# Refining a nanobody against a PqqD family chaperone

The starting design is a 126-residue nanobody directed at a lasso peptide biosynthesis PqqD family chaperone from Paenibacillaceae.

Target sequence: MTKQTIVLEDTVCQGKGNLVSSMDGEKVLMNIGNGKYYNLGEIGGRIWDLIEAPTPVSQLIDGLMEEYEVKRSTCEEHVFNFLQTMLTERLLEVQSTVNL

Starting nanobody: QVQLQESGGGLVQAGGSLRLSCAASGSTSGISYTGWYRQAPGKEREFVAGIFRSGIIVYADSVKGRFTISRDNAKNTVYLQMNSLKPEDTAVYYCAVALKSFGIYTITDVDAMDYWGQGTQVTVSS

The predicted pose of the binder on its target:
């Protein structure tokens, strides 16, 4: 069974097999496997850095709340949407807590 | 609102060169990416080259080493210098921009672009 949805209790990490260009706070990622180029966006670039090592999603959100003045619900929505897209594009590794 | 005006297309012999320009006007401060795309008859629009706000540059494999993208921020203009042109490069060339976004997007996905120019024809004869 394949992970379908990211939740707060998951631990996430950068996917392997990507080449990353970083300049002036911007990140452009090339996935070697599919040949696509991705712009992570300004906030997405920071998320990428914060998950260089395996990081609980709740800890990621807490860290971003320290850097950005937004409501927590807004931050959570953006983080989950971003991480979900990364999972779908196979740019993310996930350590799930899903019970079987 | 962003308006894009391409220029510099034309007819050229194989091995020749052309320089395309994409001038942006309107609310340009939100642009995060400008790219060139092309559409040959009977084919889908495809990515050619792009330049990001930061100055990061990417090229499609088919044009690497022959095409050079550059930018003049004072003129809000992005250029595509096309050298060593081949008949296979014959297409309508479009510029497109993506605005700043919180979300991740792929530049090879034409649906990710927010504004498009009208296109300029490039024809390479053998």
């Amino acid at each position: 069974m394949t992970k379908q949805t990211i939740v707060l209790e998951d631990t996430v990490c950068q996917g392997k097999g990507n080449l990353v260009s970083s300049m002036d706070g911007e990140k452009v990622l090339m996935n070697i496997g599919n040949g696509k180029y991705y712009n992570l966006g300004e906030i997405g670039g920071r998320i990428w850095d914060l998950i260089e090592a395996p990081t609980p999603v709740s800890q990621l959100i807490d860290g971003l709340m320290e850097e950005y003045e937004v409501k927590r619900s807004t931050c959570e929505e953006h983080v989950f949407n971003f991480l979900q897209t990364m999972l779908t594009e196979r740019l993310l590794e996930v350590q799930s807590t899903v019970n079987l | 609102q962003v308006q894009l005006q391409e220029s510099g297309g034309g007819l050229v012999q194989a091995g020749g060169s052309l320089r395309l320009s994409c001038a942006a006007s309107g609310s340009t401060s939100g642009i995060s990416y400008t790219g060139w795309y092309r559409q040959a008859p009977g084919k889908e629009r495809e990515f050619v080259a792009g330049i990001f706000r930061s100055g990061i540059i990417v090229y499609a494999d088919s044009v690497k080493g022959r095409f050079t993208i550059s930018r003049d921020n004072a003129k809000n203009t992005v250029y595509l210098q096309m050298n060593s042109l081949k008949p296979e490069d014959t297409a309508v060339y479009y510029c497109a921009v993506a605005l700043k976004s919180f979300g991740i997007y792929t530049i090879t996905d034409v649906d990710a672009m927010d504004y498009w120019g009208q296109g300029t024809q490039v024809t390479v004869s053998s």

Numbering runs sequentially along each chain, without an antibody scheme. All structures and binding effects here are a prediction model's estimates, not measurements.

The nanobody's CDR2 rests on the target's strands around S21–V28. CDR3 hydrogen-bonds along the strand carrying target Y37 and N39 and reaches the neighboring helices. Each candidate is compared with the parent sequence, the best design so far. Replacements are always in the binder, and target residues are marked as such.

## 1. S101W/F102M/Y105M

In CDR3, S101 grazes target G41 and E42, F102 rests against target I43 and H78, and Y105 packs against and hydrogen-bonds to target N39. This candidate is predicted to be a weaker binder than the parent sequence. It cannot be placed reliably, and the replacements' effects cannot be separated.

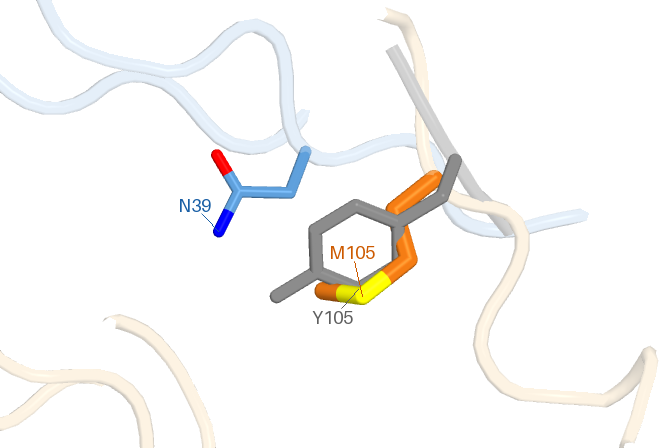
Y105M beside target N39, with the old side chain gray, the new one orange and the target blue. Here and below, any dashes link polar atoms that lie close in one sampled model; the text follows the consensus of the predictions, so the two can differ.

## 2. I56L

I56 in CDR2 nestles against target S21, S22, M23 and V28. Leucine produces much looser predicted binding, with no dependable model of the complex. Moving the side chain's branch point may spoil the fit in these surroundings.

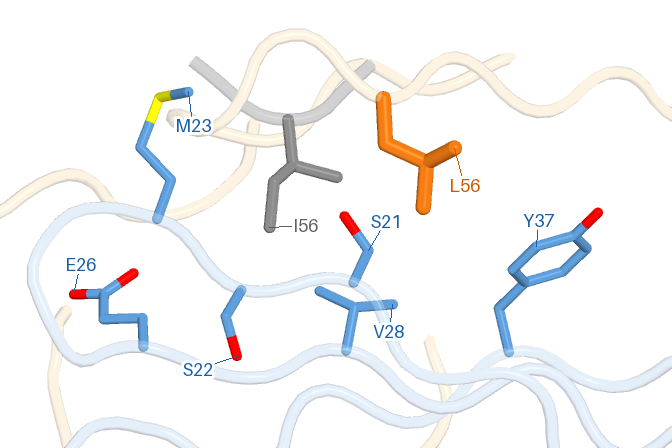
I56L among target S21, S22, M23, E26 and V28.

## 3. S54Y/G55M/T106K

S54 touches target M23 and hydrogen-bonds to target E26, while G55 skims target M23. T106 lies against target Y38 and bonds to the backbone of target Y37. The replacements render the binder far less sticky in the model, leaving its position uncertain. All add bulk, so crowding is plausible.

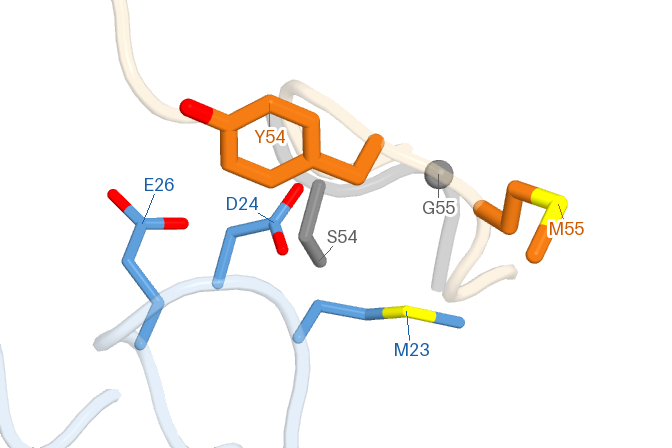
S54Y/G55M near target M23, D24 and E26.

## 4. F52Y

F52 in CDR2 leans on target E26, V28 and N39. Incorporating tyrosine is expected to reduce affinity sharply. No trustworthy arrangement emerges, perhaps because the site lacks room for the added hydroxyl.

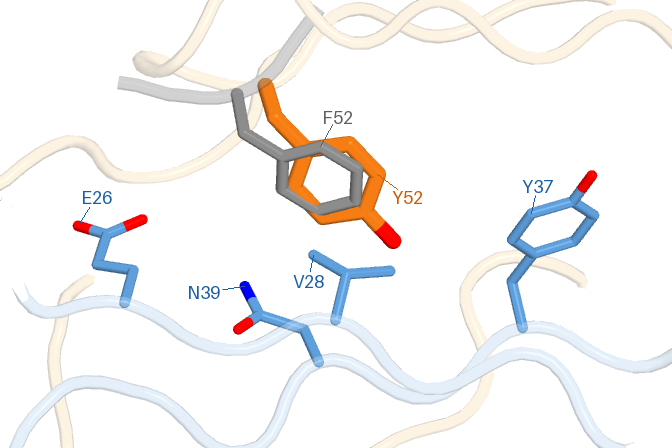
F52Y with target E26, V28, Y37 and N39.

## 5. I56A/G103K/I104W

I56 covers the patch around target M23, G103 brushes target N39 and L40, and I104 sits among target Y38, L40, F82 and T85. Following these replacements, the complex shows severely impaired predicted binding and no clear geometry. Alanine may leave a gap, or lysine and tryptophan may overfill their spaces.

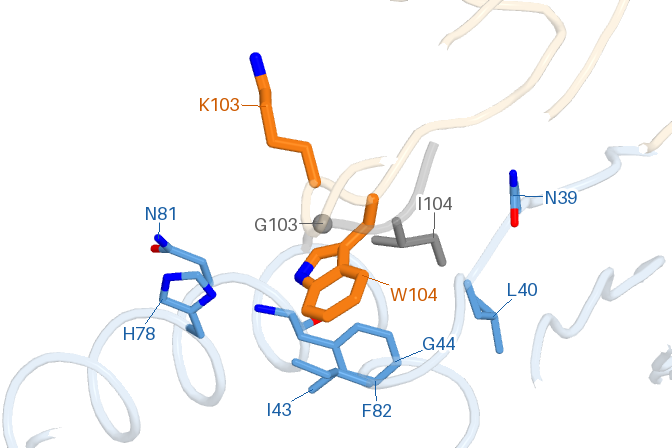
G103K/I104W near target N39, L40, I43, H78 and F82.

## 6. I56L/Y59F/G103A

Alongside I56 and its patch, Y59 lightly touches target Y37, and G103 skirts target N39 and L40. With these replacements, the model suggests that the binder holds the target much less well. Its placement is again unresolved. I56L could suffice as an explanation, given candidate 2.

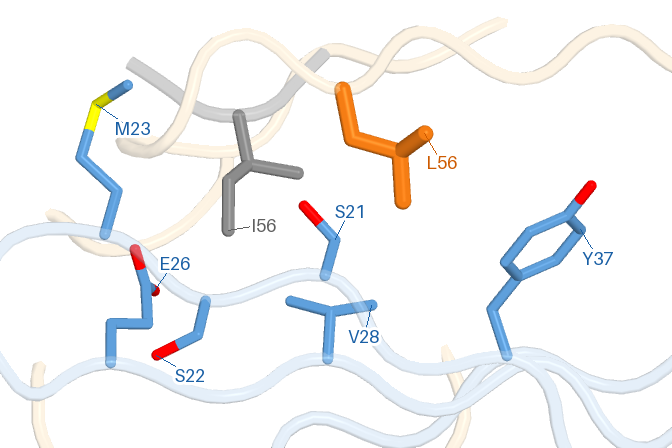
I56L against target S21, S22, M23 and V28.

## 7. Y105T

Y105 engages target N39 through both backbone and side chain. The threonine variant is predicted to be about as effective a binder as the parent sequence, which is retained.

The backbone bond survives, although the side-chain contacts go. T106 and T108 gain contact with target K36, and T108 takes over from T106 in bonding to the backbone of target Y37. The ring appears dispensable, perhaps because these neighbors compensate.

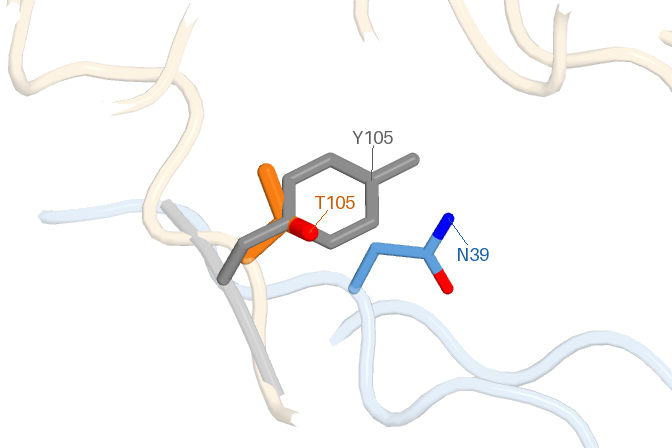
Y105T beside target N39.

## 8. I56L/F102L/T106N

I56 contacts target S21–M23 and V28, F102 meets target I43 and H78, and T106 touches target Y37 and Y38. The combination produces roughly equivalent predicted binding and is not carried forward.

L56 keeps only target S21 and V28, L102 has no lasting contact, and N106 lies against target K36 and Y38. The cost of I56L evidently depends on context, though the contacts do not explain the recovery.

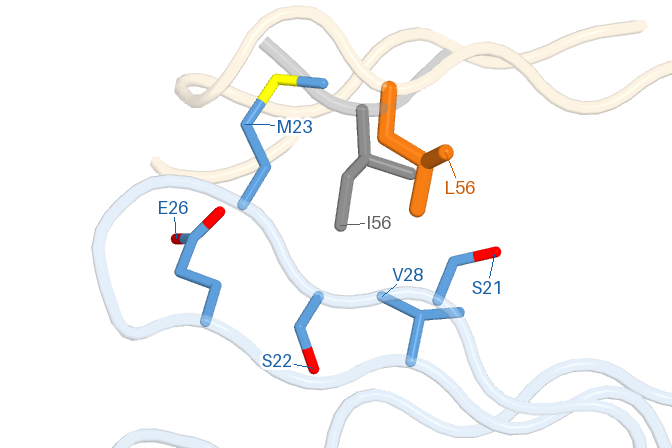
I56L with target S21, S22, M23, E26 and V28.

## 9. F52L

F52 presses its ring against target E26, V28 and N39. Leucine renders the binder far stickier in the prediction, and this candidate becomes the parent sequence.

L52 keeps target E26 and V28 but releases N39. I56 now reaches target E26, I107 target V28, and T106 target K36. R53 loses its salt bridge to target D24, and T106 its bond to target Y37. A smaller hydrophobic residue probably lets both loops settle closer, consistent with the penalty for tyrosine.

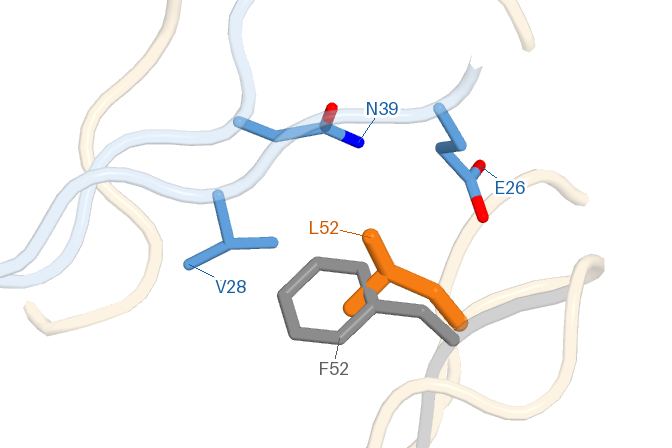
F52L near target E26, V28 and N39.

## 10. L52R/S54T/T108G

L52 contacts target E26 and V28, S54 hydrogen-bonds to target E26, and T108 touches target Y37 and bonds to its backbone. Incorporating these replacements is expected to reduce affinity greatly. The model finds no convincing fit. Arginine may be too long and polar for position 52, but it is not tested alone.

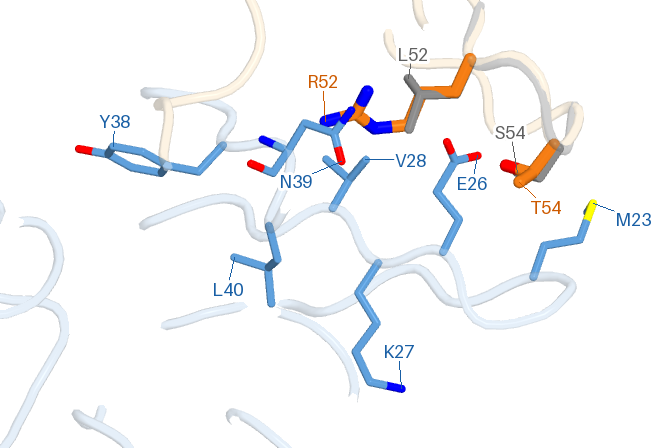
L52R/S54T laid onto the earlier design's pose, near target M23, E26, V28 and N39.

## 11. S54N/S101D/F102I

S54 bonds to target E26, S101 now shares a backbone bond with target E42, and F102 lies against target E42 and H78. Following the replacements, computed binding is heavily impaired.

N54 trades its bonds with target E26 for one to the backbone of target M23, and L52 and I56 also lose target E26. Neither D101 nor I102 holds a contact. Both loops seem to loosen, with D101 possibly repelled by the acidic target E42.

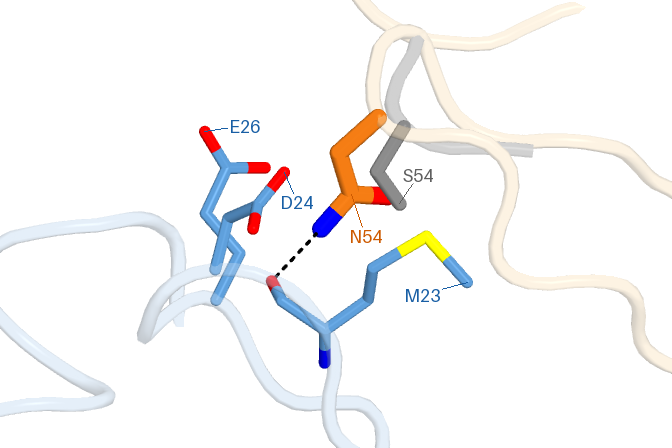
S54N beside target M23, D24 and E26.

## 12. R53N/T106I/T108N

R53 only grazes target E26, T106 rests on target K36 and Y38, and T108 touches and bonds to target Y37. With these replacements, the binder is predicted to bind better, and all are carried forward.

I106 keeps its neighbors and adds target E89. N108 retains the hydrogen bond but not the packing, while N53 remains peripheral. Isoleucine's larger nonpolar surface may help, though no candidate isolates it.

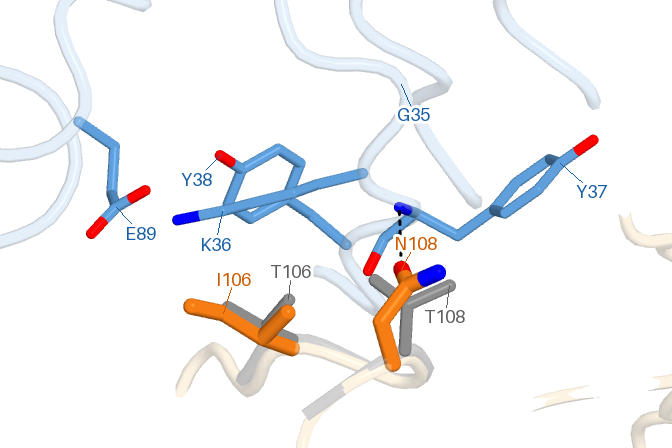
T106I/T108N near target K36, Y37, Y38 and E89.

## 13. K100L

K100 in CDR3 makes only glancing contact with target E42. The leucine variant is predicted to be a weaker binder than the parent sequence. L100 has no persistent contact, and the lysine may have supplied a useful attraction to the glutamate.

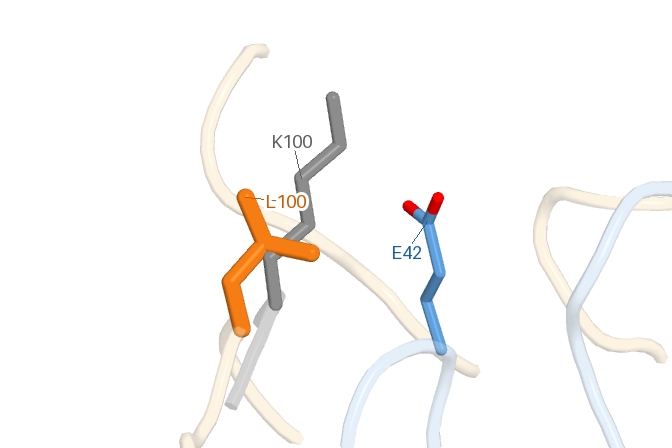
K100L near target E42.

## 14. F102L/Y105S/N108K

F102 touches target H78, Y105 holds target N39, and N108 bonds to the backbone of target Y37. The replacements produce much looser predicted binding, without a credible bound structure. F102L and a small residue at 105 were each tolerated in earlier settings, so N108K or the accumulated losses may be responsible.

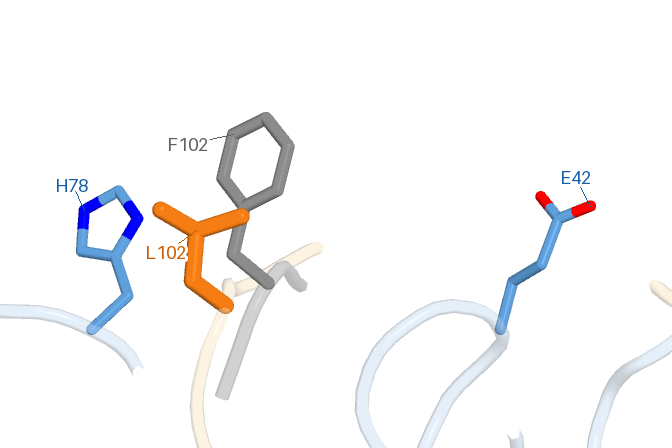
F102L near target E42 and H78.

## 15. N53K/G103I/I107Y

N53 skims target E26, and G103 lies lightly along target N39–G41. I107 fits against target V28, Y37 and N39, pairing its backbone with target Y37. The combination renders the binder far less sticky in the model, with no settled orientation. Extra bulk at 103 or 107 could push CDR3 off the strand.

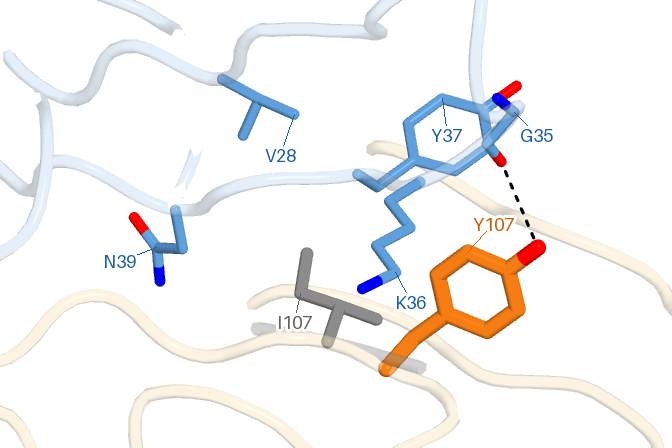
I107Y among target V28, K36, Y37 and N39.

## 16. N53R/I57L/V110P

N53 just reaches target E26, while I57 in CDR2 and V110 in CDR3 make no regular target contact. Incorporating these replacements is expected to boost affinity, and this candidate becomes the parent sequence.

The restored R53 still only brushes target E26, and L57 and P110 stay off the interface. Contacts do not explain the gain, though proline might stiffen CDR3 helpfully.

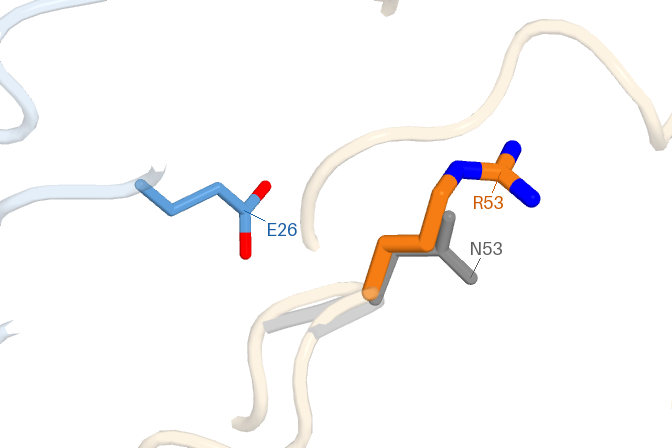
N53R beside target E26.

## What this target wants

Candidate 16 is the best design overall, carrying F52L/I57L/T106I/T108N/V110P. It is predicted to bind far better than the starting design, with a confidently modelled interface.

Final nanobody: QVQLQESGGGLVQAGGSLRLSCAASGSTSGISYTGWYRQAPGKEREFVAGILRSGILVYADSVKGRFTISRDNAKNTVYLQMNSLKPEDTAVYYCAVALKSFGIYIINDPDAMDYWGQGTQVTVSS

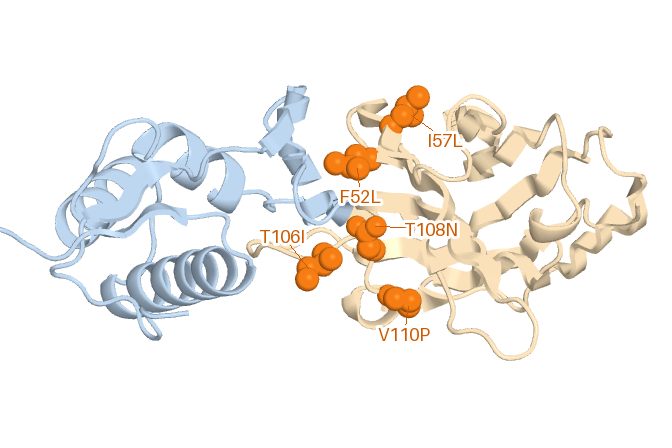
The final complex, with the target pale blue, the binder pale orange and side chains that differ from the start as orange spheres.

In CDR2, the predictions favor compact hydrophobic residues over target V28: leucine at 52, the clearest single gain, and isoleucine at 56. Small, polar S54 supplies hydrogen bonds to target E26, whereas the salt bridge to target D24 appears unnecessary.

In CDR3, they favor preserving the backbone bonds from 105 and 107 to target N39 and Y37, with a hydrogen-bonding side chain at 108. Aliphatic I104, I106 and I107 cover the target's strand and nearby helix, F102 meets target I43 and H78, and a positive charge at 100 seems useful near target E42.

The predictions disfavor aromatic rings at 52 and leucine at 100, and usually leucine at 56. Replacing S54 or G103, or enlarging I104 or I107, also calls for caution, although that evidence comes only from combined replacements.